# Side-chain edits in a minibinder against a PqqD family chaperone

A tyrosine in a strand of the target offers a binder two things at once: a backbone to pair with and an aromatic ring to pack against. The target is a lasso peptide biosynthesis PqqD family chaperone from Amycolatopsis, and the starting design is a 94-residue minibinder. All structures and binding effects described here are computed, not measured.

Target sequence: MSFVFRKHVSLAETEFGAVLLDQRSGRYWEMNPTAALIVRALEAGETPERTAEIVAGKFAVDRDRSLADVSNIIGKIAAAGLLS

Starting binder sequence: SGYSFSIRIGDPEDEEESLDFLDRFMRSFVEYVAERSGISDEERRALEEKLERIKERVKRAFENDDENAREEAQKLILELARLYDEFSRRNDAQ

Co-folded model of the target and the binder:
């Protein structure tokens, strides 16, 4: 199972982080730079565990906390119907 | 620590939030185009004026509370998102 956005979903980098836009509904999700980093790593094929390691190393933060954040964003994006 | 994580859904029915988002998104788009295309100051100004007119049309659509006007506003927002996506994804074609 891979982290892949559907065709109607746009991921755009911004100066405040990133935006996911659902082109069918017009709904959008704003992400700060940390959330954007997570999504980019997952889109590049990193596992949730590896992504959590990357975040924990970059921000000197607890791995359990970063894994919870990674799991949270995956759950929200999946529940919104944005993944293939 | 300075670690901060957030993701939040925009409220498309909140006029103030939607217009604020649109303003920030269009500014990021102008910066992206300027960095990638090397546009002149005149071209940048023209692009900014075009995007500002789109924002004003969206604002009027919210103020009119017209079903067709809201659809038009959504189409304009989607058009901007598609342009942004096209620019950011053209390098993925190699």
């Amino acid at each position: 199972m891979s982290f892949v956005f559907r065709k109607h979903v746009s991921l755009a980098e911004t100066e405040f982080g990133a935006v996911l836009l659902d082109q069918r509904s017009g709904r959008y999700w704003e992400m700060n730079p940390t959330a954007a980093l997570i999504v980019r790593a997952l889109e590049a094929g990193e596992t949730p565990e590896r992504t959590a390691e990357i975040v924990a190393g970059k921000f000197a933060v607890d791995r359990d906390r970063s894994l919870a954040d990674v799991s949270n964003i995956i759950g929200k994006i999946a529940a919104a119907g944005l993944l293939s | 620590s300075g670690y901060s994580f957030s993701i939040r859904i925009g409220d498309p029915e909140d006029e103030e939030e939607s217009l604020d988002f649109l303003d920030r998104f269009m500014r990021s788009f102008v910066e992206y185009v300027a960095e990638r295309s090397g546009i002149s100051d005149e071209e940048r100004r023209a692009l900014e004026e075009k995007l500002e007119r789109i924002k004003e049309r969206v604002k009027r659509a919210f103020e009119n509370d017209d079903e067709n006007a809201r659809e038009e506003a959504q189409k304009l927002i989607l058009e901007l998102a598609r342009l942004y996506d096209e620019f950011s994804r053209r390098n993925d074609a190699q």

Each variant edits the binder, starting from the best design so far, and is compared with that design.

## p.Ser4Gly + p.Arg8Val + p.Arg89Glu

With p.Ser4Gly + p.Arg8Val + p.Arg89Glu in place, the binder is predicted to underperform the starting design, which is retained. Originally, binder loop residue Ser4 hydrogen-bonds to target Asn32 and Thr34, and binder strand residue Arg8 forms both a backbone hydrogen bond and a salt bridge with target Glu30. Binder Arg89, in helix 3, has no lasting contact. The variant cannot be placed reliably, so the missing charge and a looser loop are only possible causes.

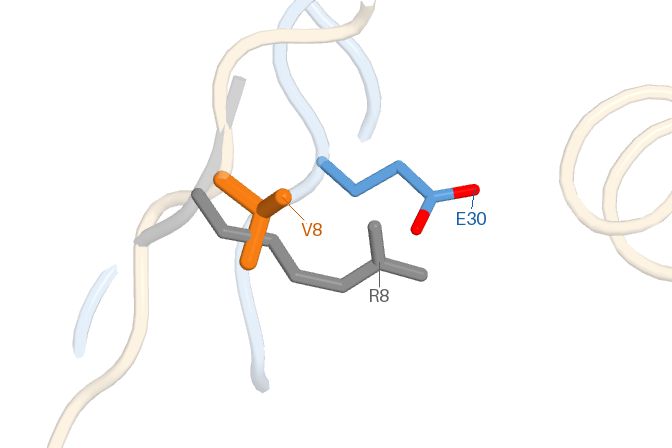
Binder edit p.Arg8Val is shown with target Glu30, with the old side chain gray, the new one orange and the target residue blue. Only one of the repeated predictions is pictured each time, with dashes for its possible hydrogen bonds; the discussion ignores those that don't recur across predictions.

## p.Phe25Ala + p.Asp85Val + p.Arg89Gln

Variant p.Phe25Ala + p.Asp85Val + p.Arg89Gln is predicted to be affinity-lowering and is dropped. In the starting binder, Phe25 of helix 1 rests on target Ala12 and Thr14, while Asp85 of helix 3 grazes target Ser10. Alanine would leave much of the ring's space empty, but the variant has no dependable model and no edit is isolated.

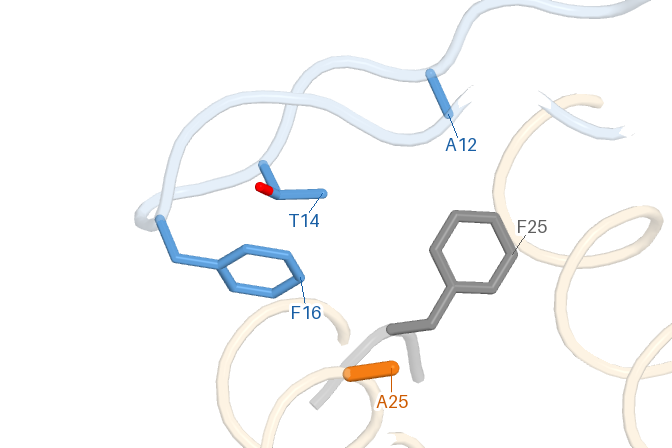
Binder edit p.Phe25Ala is shown with target Ala12, Thr14 and Phe16.

## p.Phe5Pro + p.Ile7Gln + p.Phe21Tyr + p.Ala81Ser

For p.Phe5Pro + p.Ile7Gln + p.Phe21Tyr + p.Ala81Ser, the computed classification is strongly affinity-reducing, and the starting design stands. Binder Phe5 and Ile7 normally cover a largely nonpolar surface that includes target Trp29, Met31, Ile38 and Ile73. Binder Phe21, in helix 1, lies against target Val19, Tyr28 and Glu30, and binder Ala81, in helix 3, meets target Leu21. Losing a ring and adding polar groups plausibly spoils this packing, although the variant's position is uncertain.

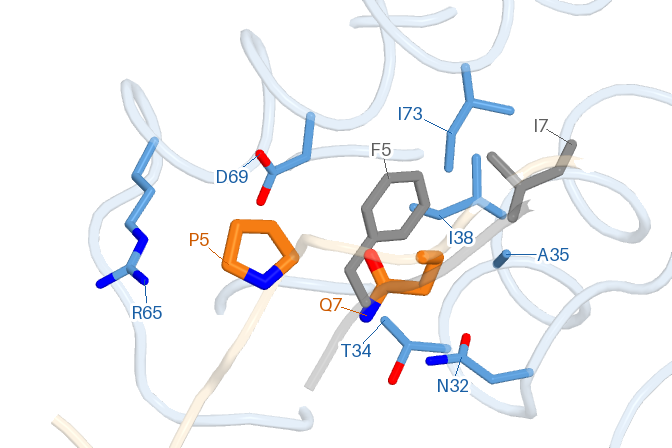
Binder edits p.Phe5Pro + p.Ile7Gln are shown with target residues including Thr34, Ala35, Ile38, Asp69 and Ile73.

## p.Ile9Pro + p.Met26Ile + p.Tyr32Arg

With p.Ile9Pro + p.Met26Ile + p.Tyr32Arg in place, the binder is expected to outbind the starting design, and all three edits are carried forward. In the binder's strand, Pro9 touches target Trp29 as isoleucine did. In helix 1, Ile26 stays off the interface and Arg32 just reaches target Glu13. Binder Phe5 also picks up target Asn72, but these small shifts do not clearly explain the gain.

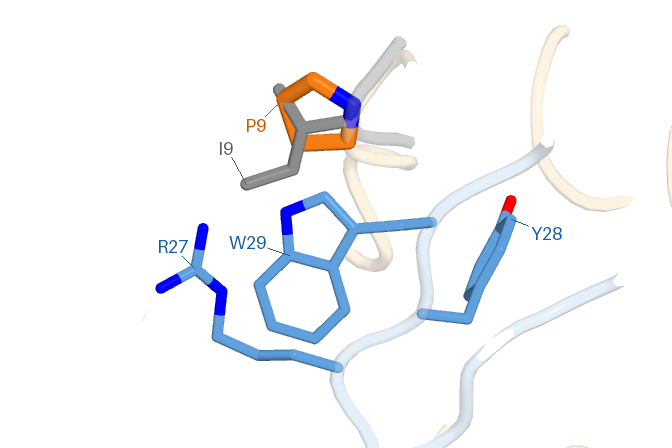
Binder edit p.Ile9Pro is shown with target Arg27, Tyr28 and Trp29.

## p.Pro9Glu + p.Pro12Val + p.Ser18Phe + p.Arg70Lys

Variant p.Pro9Glu + p.Pro12Val + p.Ser18Phe + p.Arg70Lys is modelled as affinity-enhancing and becomes the best design so far. Binder Glu9 keeps the contact with target Trp29 and adds a salt bridge to target Arg27. The binder's Val12 (loop) and Phe18 (helix 1) both settle against target Tyr28, which their predecessors at most brushed. Binder Lys70, in helix 3, makes no stable contact.

Elsewhere, binder Ile77 gains target Leu21, while binder Ile7 leaves target Trp29. Charge pairing and fuller burial of the tyrosine are both plausible contributors, but their effects cannot be separated.

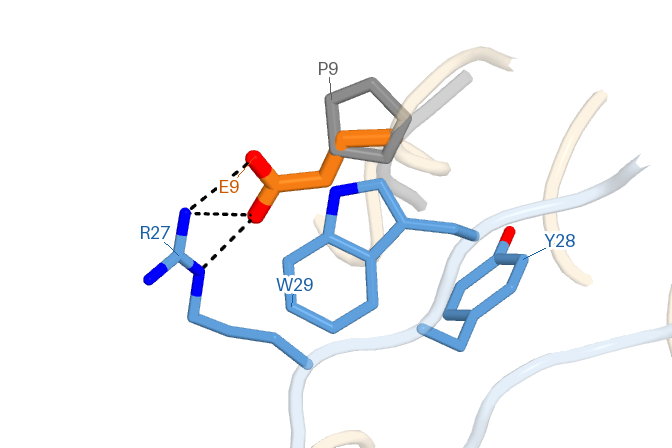
Binder edit p.Pro9Glu is shown with target Arg27, Tyr28 and Trp29.

## p.Phe5Leu

For p.Phe5Leu, the predicted classification is affinity-enhancing, and the edit is kept. At this binder loop position, both side chains contact target Ala35, Ile38, Asp69 and Ile73, but leucine trades target Asn72 for Thr34. A smaller, branched hydrophobic group may fit between the target's helices better than a flat ring. An unfavorable approach of binder Glu31 to target Glu15 also disappears.

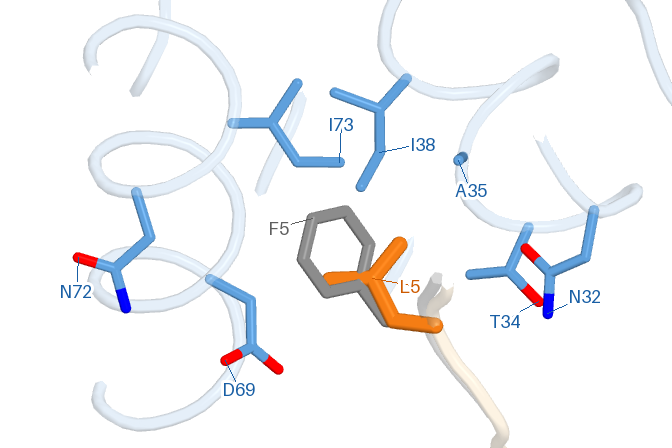
Binder edit p.Phe5Leu is shown with target residues including Thr34, Ala35, Ile38, Asn72 and Ile73.

## p.Glu9Pro + p.Phe21Tyr + p.Leu80Lys

With p.Glu9Pro + p.Phe21Tyr + p.Leu80Lys in place, the binder is predicted to fall far below the best design so far, and the edits are discarded. Binder Pro9 gives up the salt bridge to target Arg27. Binder Tyr21 retains target Tyr28 and Glu30 but loses Val19, perhaps because its hydroxyl suits that nonpolar spot poorly. In helix 3, binder Lys80 lacks leucine's marginal contact with target Leu21. Any of these changes could contribute.

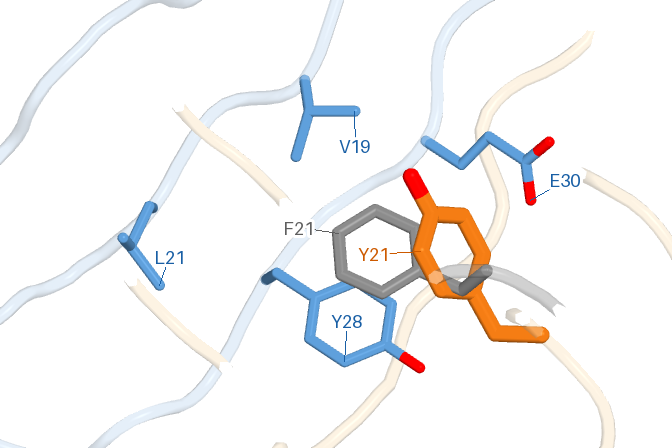
Binder edit p.Phe21Tyr is shown with target Val19, Leu21, Tyr28 and Glu30.

## p.Ile7Val + p.Ile77Pro + p.Arg82Gln + p.Tyr84Glu

Variant p.Ile7Val + p.Ile77Pro + p.Arg82Gln + p.Tyr84Glu is computed to be strongly affinity-lowering and is not kept. In the binder's strand, the shorter Val7 touches target Trp29 and Met31 but no longer reaches target Ile77. All three edited positions in binder helix 3 disengage: 77 from target Leu21, Gly26 and Tyr28, 82 from a faint contact with target Gln23, and 84 from target Ala12. Proline may also distort the helix, compounding the lost packing.

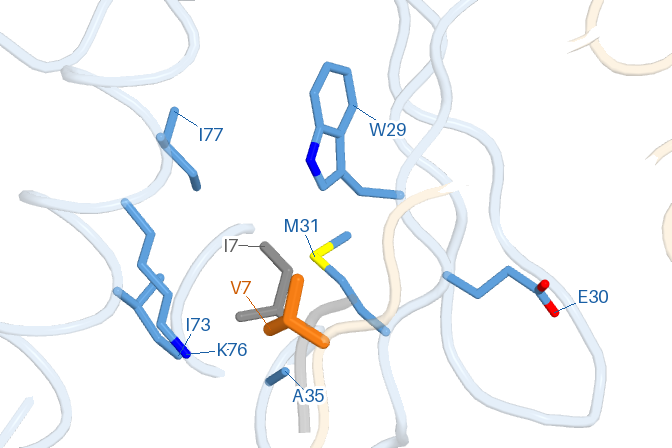
Binder edit p.Ile7Val is shown with target residues including Trp29, Met31, Ile73 and Ile77.

## p.Ser6Pro

For p.Ser6Pro, the computed classification is affinity-neutral, so serine stays. Proline preserves this binder loop position's backbone pairing with target Asn32 and adds packing against target Ile73. However, the other contacts of serine with Asn32 go, as do the hydrogen bonds from binder Ser4 to target Asn32 and Thr34. Gains and losses may roughly cancel.

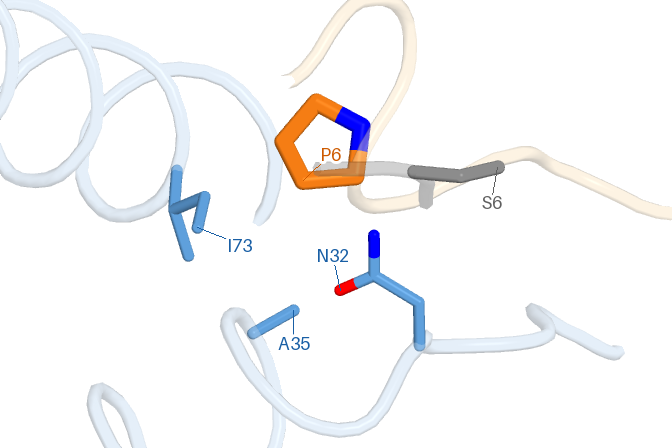
Binder edit p.Ser6Pro is shown with target Asn32, Ala35 and Ile73.

## p.Phe21Leu

With p.Phe21Leu in place, the binder is expected to underperform the best design so far, and phenylalanine is retained. Leucine still meets target Val19 and Tyr28 but exchanges Glu30 for Phe16. Further along helix 1, binder Arg24 loses target Phe16 and binder Phe25 loses target Val19. This single edit suggests that hydrophobicity is not enough here, and that the ring's size and shape matter.

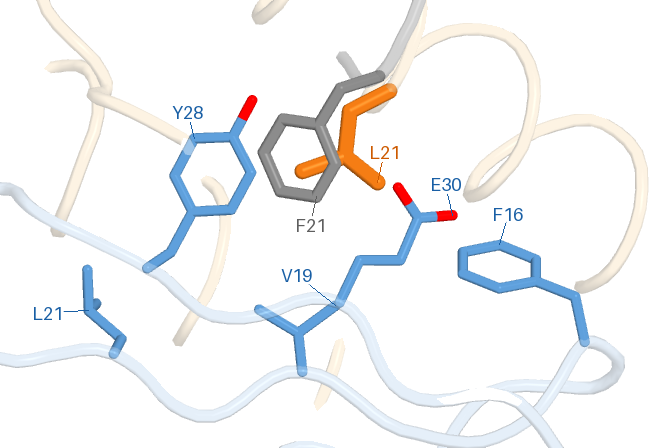
Binder edit p.Phe21Leu is shown with target Phe16, Val19, Leu21, Tyr28 and Glu30.

## p.Glu9Met + p.Gly10Ser + p.Asp11Ser + p.Leu78Phe

Variant p.Glu9Met + p.Gly10Ser + p.Asp11Ser + p.Leu78Phe is predicted to be affinity-lowering and is set aside. Binder Met9 lies against target Arg27 and Trp29 but cannot form a salt bridge. In the following loop, Ser10 keeps the backbone bond to target Tyr28 and adds packing there, while Ser11 makes only glancing contacts. Binder Phe78 meets target Gln23 as leucine did, but its helix 3 neighbors Ile77 and Ala81 lose packing. Either the missing charge pair or the looser helix contact could account for the decline.

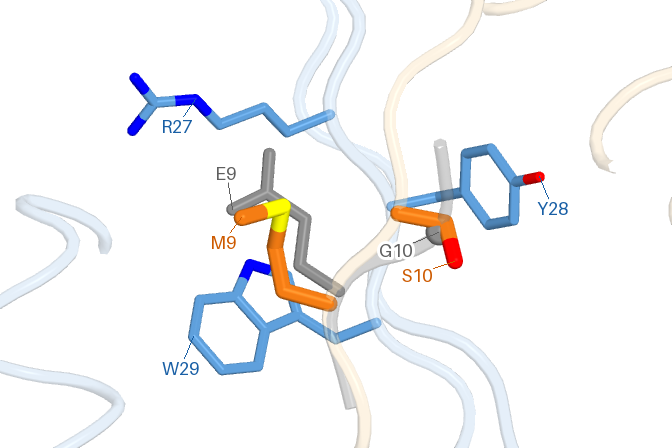
Binder edits p.Glu9Met + p.Gly10Ser are shown with target Arg27, Tyr28 and Trp29.

## p.Ser4Pro + p.Arg8Tyr + p.Phe21Ile + p.Leu80Val

For p.Ser4Pro + p.Arg8Tyr + p.Phe21Ile + p.Leu80Val, the predicted classification is strongly affinity-reducing, and no edit is kept. Binder Pro4 and Tyr8 preserve their backbone bonds, Ile21 has the same partners as phenylalanine, and Val80 loses only a slight touch on target Leu21. These contacts poorly explain so large a drop. One possibility is that removing binder Arg8 leaves repulsion unbalanced as binder Glu17 approaches target Glu30. Helix 1 may also sit less well, since binder Phe25 loses target Val19 and binder Ser28 loses its hydrogen bond to target Glu15.

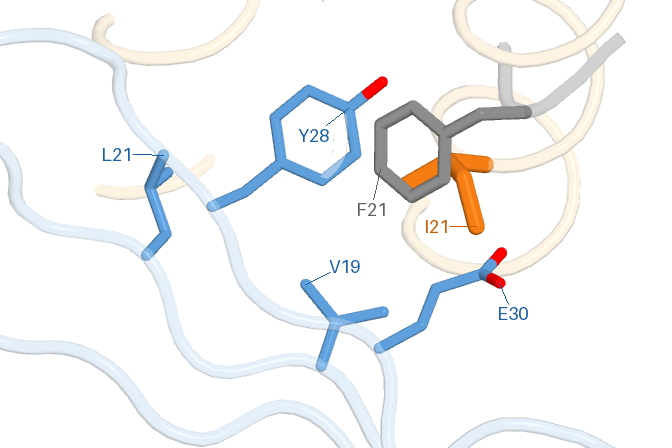
Binder edit p.Phe21Ile is shown with target Val19, Leu21, Tyr28 and Glu30.

## p.Asp11Ser

With p.Asp11Ser in place, the binder is predicted to bind far more weakly than the best design so far, so aspartate stays. Binder Asp11 only skims target Tyr28, and serine similarly skims target Gly26, Arg27 and Tyr28. Binder Val12 gains a backbone bond to target Gly26, while binder Leu5, Ile7 and Ile77 each lose some packing. Aspartate may help shape the loop, but its direct contacts do not explain the effect. The earlier combination containing this edit suffers less, so context seems to matter.

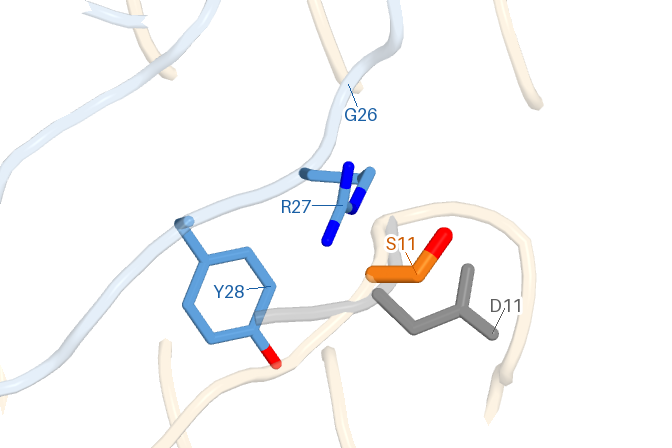
Binder edit p.Asp11Ser is shown with target Gly26, Arg27 and Tyr28, with the old binder superimposed on the new pose.

## p.Ser28Gly

Variant p.Ser28Gly is modelled as strongly affinity-lowering and is rejected. Binder Ser28, in helix 1, sits against target Thr14 and Glu15 and hydrogen-bonds to the latter's backbone. Glycine loses that bond and hardly reaches the target, and binder Phe25 slips off target Ala12. The missing hydroxyl and glycine's low helix propensity probably loosen this part of the interface.

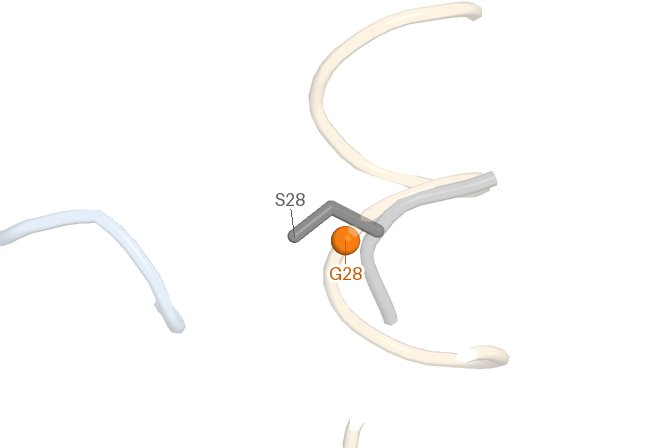
Binder edit p.Ser28Gly is shown with the old binder superimposed on the new pose and no target residue near enough to draw.

## p.Asn91Phe

For p.Asn91Phe, the computed classification is affinity-enhancing, and the edit is carried forward. Neither side chain at this helix 3 position has a persistent target contact. The only new interface feature, binder Glu31 approaching the like-charged target Glu15, should if anything be unfavorable. The contacts therefore leave the gain unexplained.

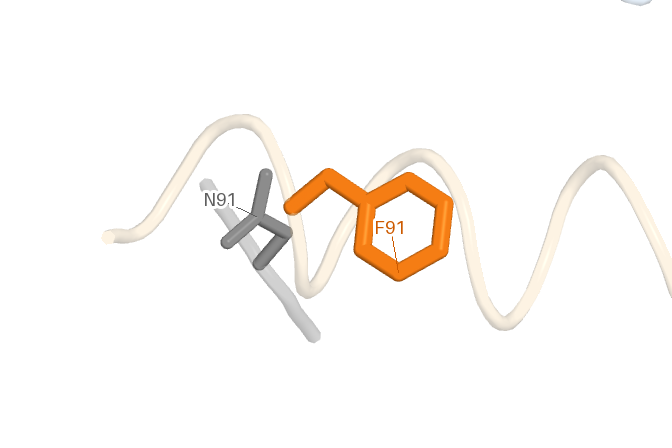
Binder edit p.Asn91Phe is shown with no target residue near enough to draw.

## p.Gly10Val + p.Phe21Gln + p.Ile77Asp

With p.Gly10Val + p.Phe21Gln + p.Ile77Asp in place, the binder is expected to underperform the best design so far by a wide margin, and the edits are dropped. Beforehand, binder Gly10 pairs with the backbone of target Tyr28, and binder Phe21 and Ile77 cover that tyrosine along with target Val19 and Leu21. No trustworthy arrangement emerges for the variant. Polar or charged groups would probably be costly to bury here, and valine may strain the loop.

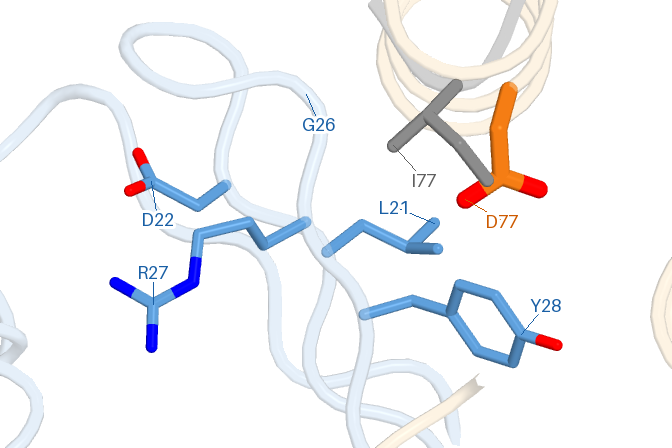
Binder edit p.Ile77Asp is shown with target Leu21, Asp22, Gly26, Arg27 and Tyr28, with the variant superimposed on the earlier design's pose.

## The final design

The best design overall is the p.Asn91Phe variant, which is predicted to bind far better than the start. Its accumulated edits are p.Phe5Leu + p.Ile9Glu + p.Pro12Val + p.Ser18Phe + p.Met26Ile + p.Tyr32Arg + p.Arg70Lys + p.Asn91Phe, and its interface is modelled with confidence.

Final binder sequence: SGYSLSIREGDVEDEEEFLDFLDRFIRSFVERVAERSGISDEERRALEEKLERIKERVKRAFENDDENAKEEAQKLILELARLYDEFSRRFDAQ

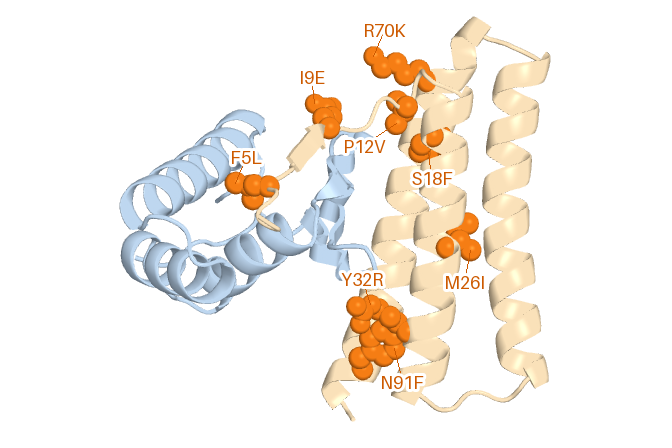
The whole final complex is shown with the target pale blue, the binder pale orange and the side chains that differ from the start as orange spheres.

## What this target wants from a binder

The predictions favor an extended binder segment whose backbone at positions 6, 8 and 10 pairs with target Asn32, Glu30 and Tyr28. Along it, binder Tyr3, Leu5 and Ile7 pack against the target's helices, with leucine preferred to phenylalanine at 5. The favored design also places Arg8 beside target Glu30 and Glu9 against target Arg27, although neither position is edited alone.

Around target Val19, Leu21 and Tyr28, the predictions favor nonpolar cover from binder Val12, Phe18, Phe21, Phe25, Ile77 and Ala81. Every variant that replaces binder Phe21 fares worse, though only leucine is tested in isolation. At binder position 28, a small hydroxyl side chain able to bond to the backbone of target Glu15 is preferred to glycine. Binder Asp11 and Phe91 are also favored, for reasons the contacts do not reveal.

The changes to avoid, as inferred mostly from combined edits, are polar or charged groups on the nonpolar patches, loss of complementary charges along the strand, and proline or glycine where the binder's helices meet the target.